# Binding the Urea ABC Transporter: A Nanobody, Replacement by Replacement

The target is the urea ABC transporter from Klebsiella pneumoniae, possibly one domain of it; the binder is a nanobody.

Target sequence: MQTIDIGILLSTEGTYSHLANSTLLGARHALEEINADPAYPFQLRARHINPAGELAAYSEAVSTFIAHGIRHIFGTITSASRKEIIPDLEQHNLLLWYGCPYEGFESCEQVVYLGGCPNQTLLPLLRLALDMFGIAPG

Starting binder sequence: EVKLVESGGGLVQPGGSLRLSCAASGSIASIDSVGWYRQTPGKQRDLVADIYIDGDTKYGDSVKGRFTISRDNTKNTVYLQMNSLKPEDTAVYYCYGWKFLSGEYWGQGTQVTVSS

Backbone model:
């Protein structure tokens, strides 16, 4: 059974803490549903880091994800936090799955812009990521 | 709530060995991973080793091949065997636990000093 490690990078303190906490609960349900499905030949394992609204802590969190073998990160919320980590994403060939709206004023190959705020339905986002990279149910 | 307490730190000569222990007050089997970070003054904490509930392990690049992490669920304890110690391994070593949604658990730290 292969384990796929993913990161969740959301500040559970500050202005968007309610959205972040709701998104984390949705992520737990999505992971449980995927991991219970015998059609998948793998298990997902998520690590959440709370930068507490501190921009420098976002960069530190990305370093921690790299140390744990994580190459797919789900988050962030604010444009500032997204832009803070783009250099790290590019340098280390990581993907950020960004589910919150943005106004189209950036383009980065390492950011998947999903156009919505799927705080209640992380499962479709995870399934989309798995489908895009050809990880098929077994 | 899980509380983590480190032991086994101390002074050792280069090339020597130490074994750190991290004892949990709650069930360690309820935590998704337990491991070790280390910190030198003025620097960020670096991952040393981590062991997941399924037995999978991760190591920092600078300690691979020299350090081994293991877990004994019956004793609620995680061990870090440190061999071939170098002066650059000198740091405060923190036991670190992580559980999805609950967050992080940190021990108080134990000093390891590698010096001739």
């Amino acid at each position: 059974m292969q384990t796929i490690d993913i990161g969740i990078l959301l500040s559970t303190e500050g202005t968007y803490s309610h959205l972040a906490n709701s998104t984390l609960l949705g992520a737990r349900h999505a992971l449980e549903e995927i991991n219970a499905d015998p059609a998948y030949p793998f298990q997902l394992r998520a690590r959440h880091i709370n930068p507490a609204g501190e921009l420098a802590a976002y960069s530190e969190a990305v370093s921690t994800f790299i140390a744990h073998g994580i190459r797919h990160i789900f988050g962030t919320i604010t444009s500032a936090s997204r832009k803070e980590i783009i250099p790290d994403l590019e340098q280390h060939n990581l993907l950020l799955w960004y589910g919150c709206p943005y106004e189209g004023f950036e383009s980065c190959e390492q950011v998947v812009y999903l156009g919505g705020c799927p705080n209640q339905t992380l499962l479709p986002l995870l399934r989309l990521a798995l489908d895009m990279f050809g990880i098929a149910p077994g | 709530e899980v509380k983590l307490v480190e032991s086994g730190g101390g002074l050792v000569q280069p090339g020597g060995s130490l074994r750190l222990s991290c004892a949990a007050s709650g069930s360690i089997a309820s935590i998704d991973s337990v491991g070790w970070y280390r910190q030198t003054p003025g620097k960020q904490r670096d991952l040393v080793a981590d062991i997941y509930i399924d037995g999978d392990t991760k190591y920092g690049d600078s300690v691979k091949g020299r350090f081994t992490i293991s877990r004994d669920n019956t004793k609620n304890t995680v061990y870090l065997q440190m061999n071939s110690l170098k002066p650059e391994d000198t740091a405060v070593y923190y036991c670190y636990g992580w559980k999805f949604l609950s967050g992080e658990y940190w021990g108080q730290g134990t000093q390891v000093t590698v010096s001739s």

Every structure and binding outcome here is a computed prediction from modelled complexes of the two proteins, not a measurement. Residues are numbered sequentially along each chain.

## Trial 1

Q: The starting design is the current lead. Two CDR2 replacements are made together: tyrosine in place of Asp50, which forms a salt bridge with the target's Arg47 and packs against its His68, and histidine in place of Tyr52, which packs on target Arg45 and hydrogen-bonds to Arg47. Should this pair be considered a gain-of-binding variant?

A: No, it is predicted to lose binding, by a large margin, so the lead stands. The model finds no dependable placement for the variant, so its new contacts cannot be read. Histidine is smaller than tyrosine and may cover Arg45 less well, but the two changes are not separated.

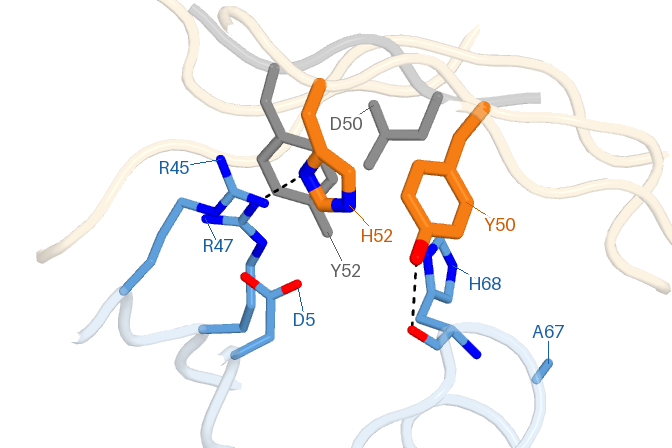
Histidine in place of Tyr52 and tyrosine in place of Asp50, with old side chains gray, new ones orange, and target residues Asp5, Arg45, Arg47, Ala67 and His68 blue. The close-ups each come from a single predicted structure, whose polar contacts are dashed; the text counts only contacts that most of the models share.

## Trial 2

Q: The next replacements are arginine in place of Ile53 in CDR2 and threonine in place of Glu104 in CDR3. Neither original residue has a steady contact with the target. Does the pair compromise recognition of the target?

A: No, predicted recognition is essentially unaffected, and the lead is kept as it was. Arg53 and Thr104 make no steady contact either, which probably explains why such large changes in charge matter so little.

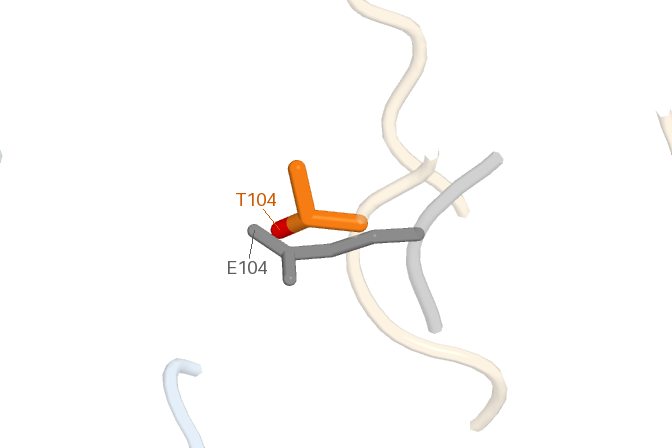
Threonine in place of Glu104, with no target residue close enough to be drawn.

## Trial 3

Q: Leucine in place of Tyr52 is paired with methionine in place of Phe100 in CDR3. Tyr52 packs on the target's Arg45 and hydrogen-bonds to its Arg47; Phe100 packs on target Ile8 and Arg28. Say what this pair does to the interaction with the target.

A: It is predicted to loosen the interaction severely, and the lead does not change. No trustworthy pose emerges from which to read new contacts. Both replacements swap an aromatic ring for a flexible aliphatic chain, a likely handicap beside arginines, though the trial cannot say which swap costs more.

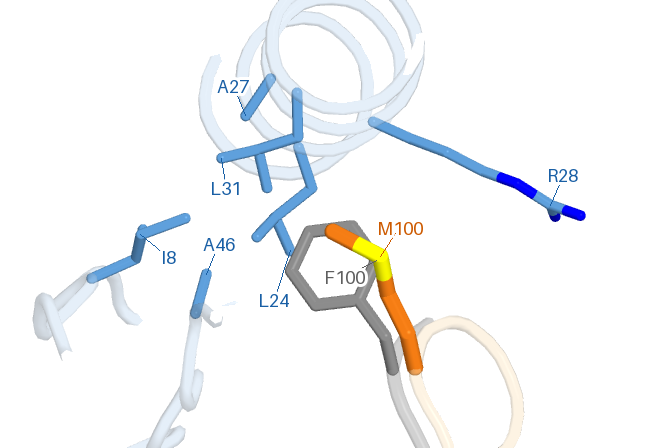
Methionine in place of Phe100, laid onto the earlier design's pose, with target residues Ile8, Leu24, Ala27, Arg28, Leu31 and Ala46.

## Trial 4

Q: Aspartate in place of Ser33 in CDR1 is combined with leucine in place of Tyr52. Ser33 hydrogen-bonds to the target's Arg47, as does Tyr52, which also packs on target Arg45. Can you please tell me, is this variant better, worse, or the same as the current lead for binding the target?

A: Much worse, by prediction, so the lead remains. The modelled complex is too uncertain to show what Asp33 or Leu52 touches. The missing aromatic ring at position 52 is again a plausible cause, but the effect of Asp33 stays hidden behind it.

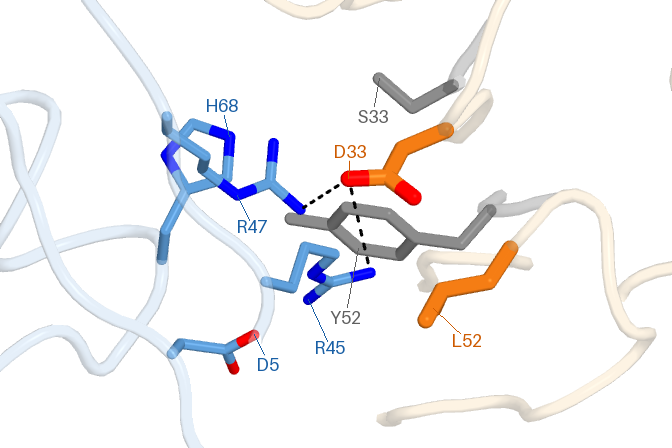
Leucine in place of Tyr52 and aspartate in place of Ser33, with target residues Asp5, Arg45, Arg47 and His68.

## Trial 5

Q: Serine replaces Asp50, and glutamate replaces Leu101 in CDR3. Asp50 forms a salt bridge with the target's Arg47 and packs on its His68; Leu101 packs on target Leu24, Leu25 and Arg28. True or false: this pair strengthens binding to the target.

A: False; binding is predicted to become far weaker, and the lead holds. The new contacts cannot be assigned with any confidence. A charged glutamate is probably a poor neighbour for the target's two leucines, though Ser50 may share the blame.

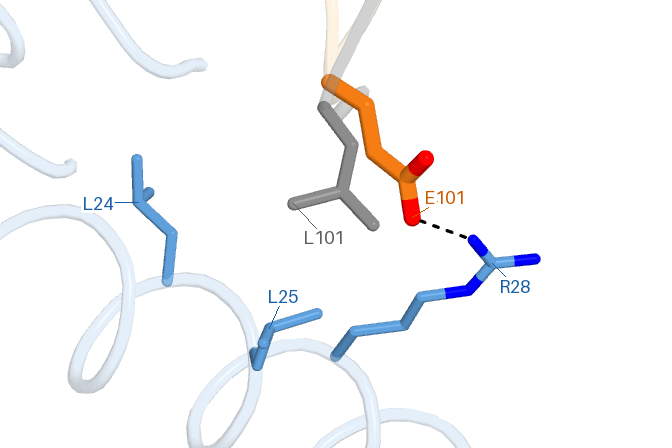
Glutamate in place of Leu101, with target residues Leu24, Leu25 and Arg28.

## Trial 6

Q: Arginine in place of Ile53, which has no steady target contact, is joined by tyrosine in place of Trp98 in CDR3. Trp98 packs on the target's Arg47 and His48 and hydrogen-bonds to the backbone of His48. Should this pair be considered a gain-of-binding variant?

A: Yes, it is predicted to gain binding, and by a large margin; both replacements enter the current lead. Tyr98 keeps the packing on Arg47 and the hydrogen bond to His48's backbone but loses the packing on His48, while Arg53 still touches nothing steadily. Binder Asp56 also comes near target Asp5, a like-charge pairing. These contacts do not explain the gain. Arg53 was part of a neutral pair in Trial 2, which points towards Tyr98 without proving it.

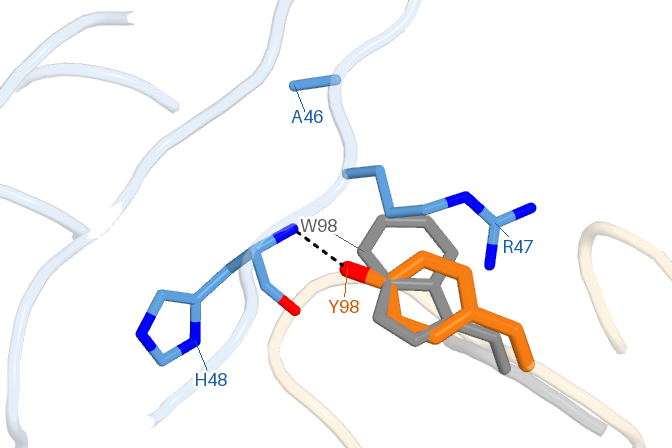
Tyrosine in place of Trp98, with target residues Ala46, Arg47 and His48.

## Trial 7

Q: Aspartate now replaces Ser33, which hydrogen-bonds to the target's Arg47, and another aspartate replaces Glu104, which has no steady contact. Does the pair compromise recognition of the target?

A: No, recognition is predicted to improve plainly, and both aspartates join the lead. Asp33 forms a salt bridge with Arg47, while Asp104 still makes no steady contact. Tyr52 gives up its hydrogen bond to Arg47 but keeps its packing on Arg45. The likely reason is opposite charge: an acid suits Arg47 better than a neutral serine.

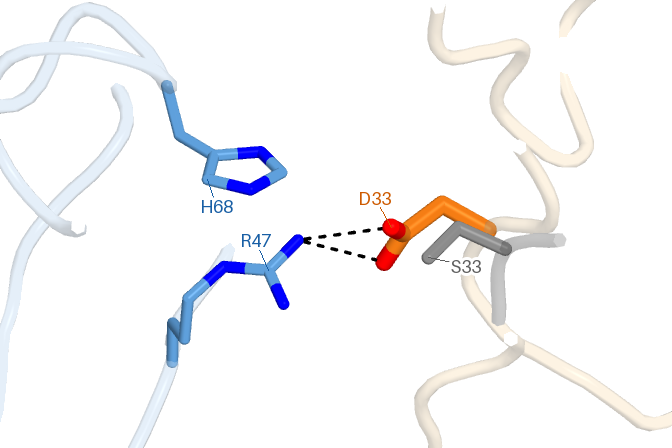
Aspartate in place of Ser33, with target residues Arg47 and His68.

## Trial 8

Q: Glutamate in place of Asp50 is tried with methionine in place of Tyr98. In the current lead, Asp50 has a salt bridge with the target's Arg47 and both packs on and hydrogen-bonds to its His68; Tyr98 packs on Arg47 and hydrogen-bonds to the backbone of target His48. Say what this pair does to the interaction with the target.

A: It is predicted to loosen it greatly, so the lead is retained. The modelling gives no firm pose for either new side chain. Methionine has neither tyrosine's ring nor its hydroxyl, a probable contributor, but the longer acid at position 50 is not tested separately.

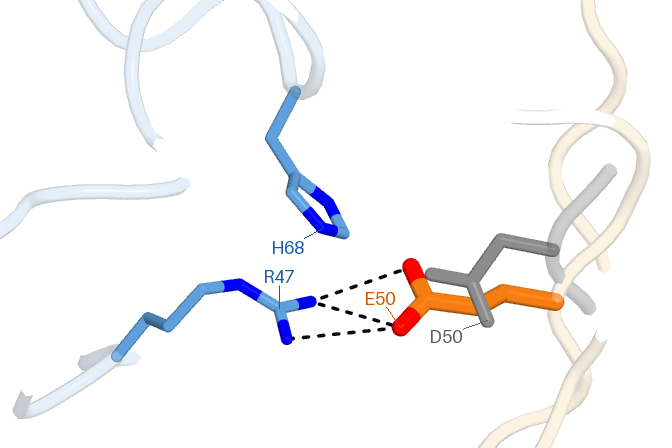
Glutamate in place of Asp50, with target residues Arg47 and His68.

## Trial 9

Q: Serine returns in place of Asp33, which holds a salt bridge with the target's Arg47, and glutamate replaces Leu101, which packs on target Leu24 and Arg28. Can you please tell me, is this variant better, worse, or the same as the current lead for binding the target?

A: Worse, by a plain predicted margin; the lead keeps Asp33 and Leu101. Ser33 makes only a hydrogen bond to Arg47, and Glu101 has little more than a glancing contact with Arg28. Tyr52 regains its hydrogen bond to Arg47, which evidently does not compensate. Glutamate's charge probably sacrifices the greasy contact with Leu24, but both changes may contribute.

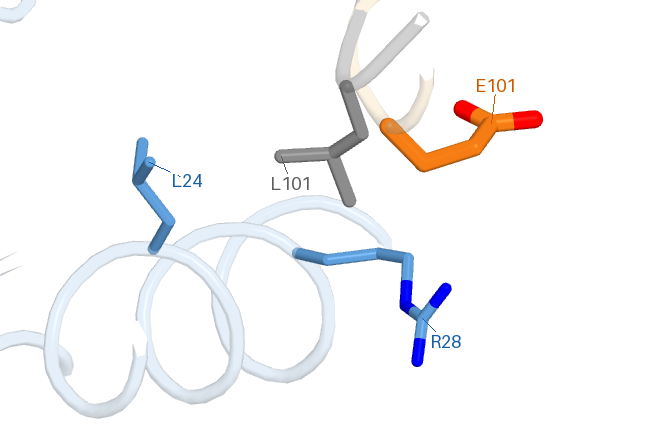
Glutamate in place of Leu101, with target residues Leu24 and Arg28.

## Trial 10

Q: Serine in place of Asp54 in CDR2 accompanies leucine in place of Tyr98. Asp54 forms a salt bridge with the target's Arg45; Tyr98 packs on target Arg47 and hydrogen-bonds to His48's backbone. True or false: this pair strengthens binding to the target.

A: False; predicted binding gets much weaker, and the lead is unchanged. The model cannot place the variant reliably. Serine lacks the charge to pair with Arg45, and leucine lacks a polar group to replace tyrosine's hydrogen bond, so either loss could matter.

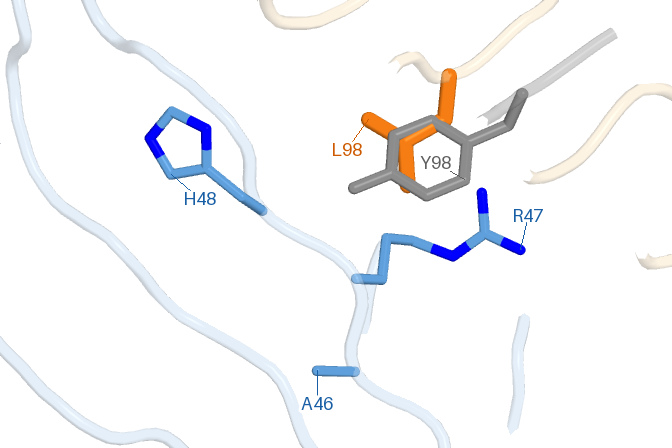
Leucine in place of Tyr98, with target residues Ala46, Arg47 and His48.

## Trial 11

Q: Serine in place of Tyr98 is combined with valine in place of Leu101. Tyr98 packs on the target's Arg47 and hydrogen-bonds to the backbone of His48; Leu101 packs on target Leu24 and Arg28. Should this pair be considered a gain-of-binding variant?

A: No, it is predicted to lose binding heavily, and the lead stays put. Ser98 only grazes Arg47, and Val101 packs on Arg28 but no longer on Leu24. A new Tyr52 hydrogen bond to Arg47 and Phe100 packing on target Ala27 do not rescue it. Both new side chains are smaller, which likely leaves contact surface unfilled.

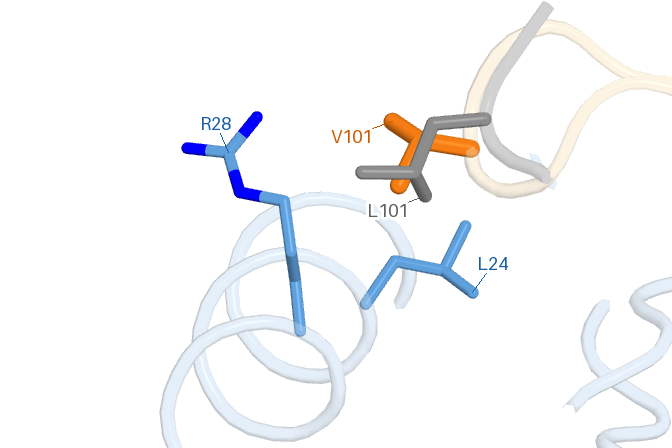
Valine in place of Leu101, with target residues Leu24 and Arg28.

## Trial 12

Q: Methionine replaces Val34 in CDR1 and threonine replaces Asp104. Neither original residue has a steady target contact. Does the pair compromise recognition of the target?

A: No, recognition is predicted to be about the same, and the lead is not altered. Met34 and Thr104 also lack steady contacts, in keeping with the small effect.

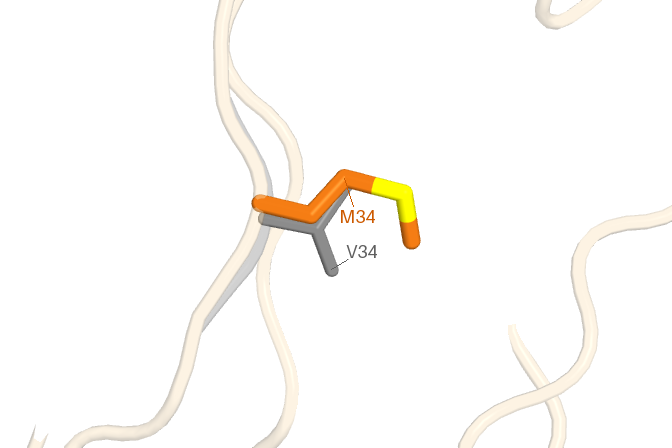
Methionine in place of Val34, with no target residue close enough to be drawn.

## Trial 13

Q: Serine replaces Ala29 in CDR1, again with threonine in place of Asp104; neither original residue steadily touches the target. Say what this pair does to the interaction with the target.

A: Nothing notable; the interaction is predicted to hold, and the lead carries on unchanged. Neither Ser29 nor Thr104 gains a steady contact, so there is little at the interface for them to alter.

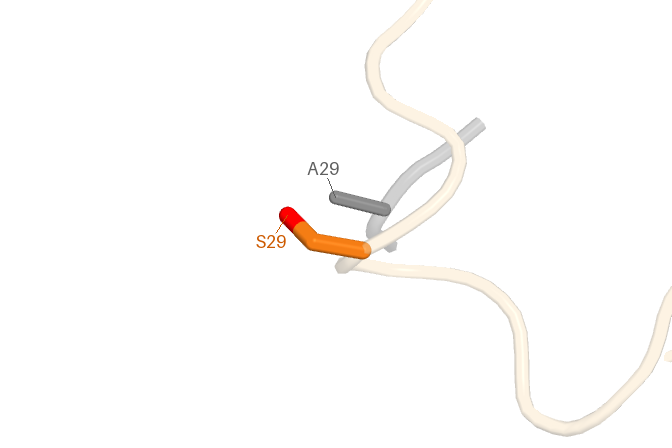
Serine in place of Ala29, with no target residue close enough to be drawn.

## Trial 14

Q: Proline in place of Tyr52, which packs on the target's Arg45, is paired with alanine in place of Tyr98, which packs on Arg47 and hydrogen-bonds to His48's backbone. Can you please tell me, is this variant better, worse, or the same as the current lead for binding the target?

A: Far worse, by prediction, and the lead survives intact. No convincing pose is available to show new contacts. Two aromatic side chains are lost at once, probably stripping packing from both arginines, but their separate costs are unknown.

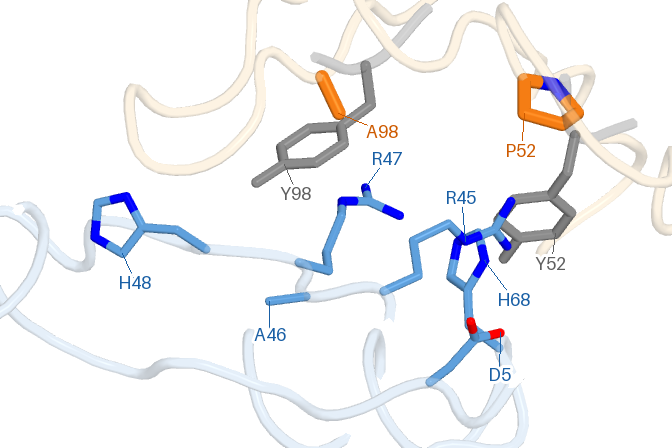
Proline in place of Tyr52 and alanine in place of Tyr98, with target residues Asp5, Arg45, Ala46, Arg47, His48 and His68.

## Trial 15

Q: Phenylalanine replaces Ile31 in CDR1, which has no steady contact, and alanine replaces Asp50, which forms a salt bridge with the target's Arg47 and packs on and hydrogen-bonds to its His68. True or false: this pair strengthens binding to the target.

A: True, binding is predicted to improve plainly, and Phe31 and Ala50 enter the lead. Yet Ala50 makes only slight contact with His68, Phe31 has no steady contact, and binder Lys58 loses its salt bridge with target Asp5. The contacts do not explain this gain, nor which replacement brings it.

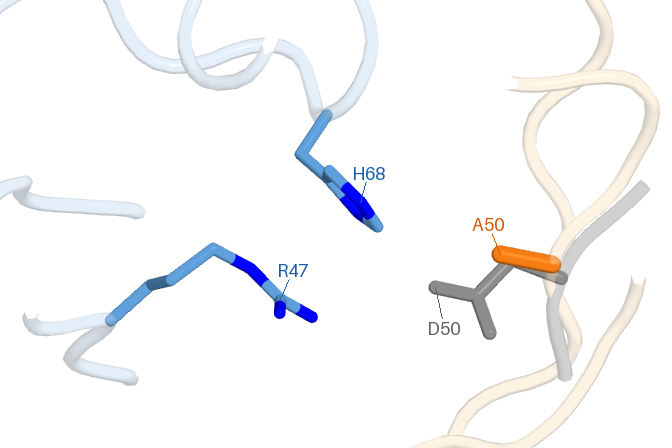
Alanine in place of Asp50, with target residues Arg47 and His68.

## Trial 16

Q: Aspartate returns in place of Ala50, which lightly touches the target's His68, together with phenylalanine in place of Tyr98, which packs on target Arg47 and hydrogen-bonds to His48's backbone. Should this pair be considered a gain-of-binding variant?

A: No, it is predicted to lose binding by a large margin, so Ala50 and Tyr98 stay in the lead. Asp50 packs on and hydrogen-bonds to His68, and Lys58 recovers its salt bridge with Asp5. Phe98 still packs on Arg47 but loses the hydrogen bond to His48. The missing hydroxyl is a likely cause, though the return of Asp50 may add to the loss.

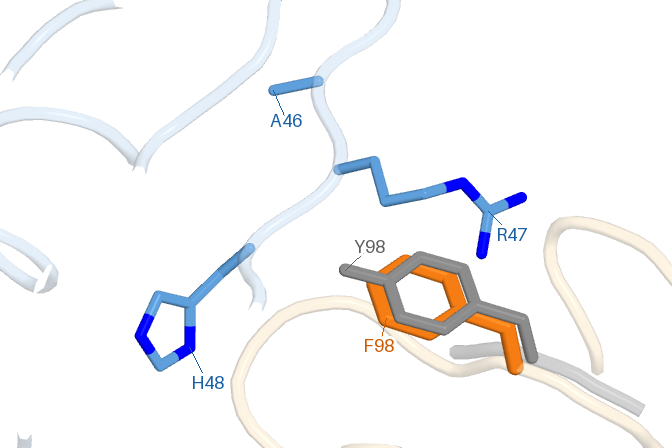
Phenylalanine in place of Tyr98, with target residues Ala46, Arg47 and His48.

## What this target wants from a binder

The best design overall is the lead from Trial 15, predicted to bind far better than the start. It carries Phe31, Asp33, Ala50, Arg53, Tyr98 and Asp104.

Final binder sequence: EVKLVESGGGLVQPGGSLRLSCAASGSIASFDDVGWYRQTPGKQRDLVAAIYRDGDTKYGDSVKGRFTISRDNTKNTVYLQMNSLKPEDTAVYYCYGYKFLSGDYWGQGTQVTVSS

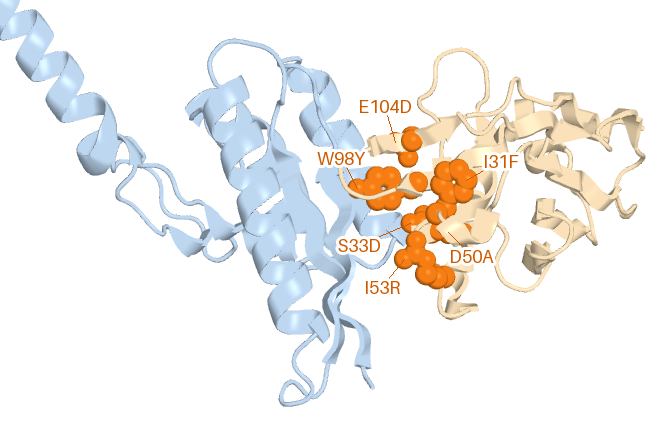
The whole final complex, with the target pale blue, the binder pale orange, and side chains that differ from the start shown as orange spheres.

The predictions favor a binder that answers the target's Arg45 and Arg47 with acids and aromatic rings. At position 33, aspartate looks better than serine, and Asp54 and Asp56 are modelled in salt bridges with Arg45. Asp54 was replaced only alongside Tyr98, and Asp56 never was, so their individual worth is unsettled.

Position 98 favors tyrosine, with both its ring and its hydroxyl: tryptophan was in the weaker starting design, and methionine, leucine, serine, alanine and phenylalanine all appeared in losing pairs. Tyrosine is also the safest choice at 52, where histidine, leucine and proline fared badly in company. Phe100 and Leu101 supply greasy packing around Leu24 and Arg28. Avoid glutamate at 101, and be wary of the smaller valine, though neither was tested alone.

Position 50 teaches caution. Alanine sits in the best design despite giving up a salt bridge, while tyrosine, serine and glutamate appeared only in losing pairs; the contacts offer no simple rule. Positions 29, 34, 53 and 104 seem tolerant, although the final model does give Asp104 a salt bridge with Arg47. Changes there are predicted to matter less than keeping the central aromatic and acidic contacts.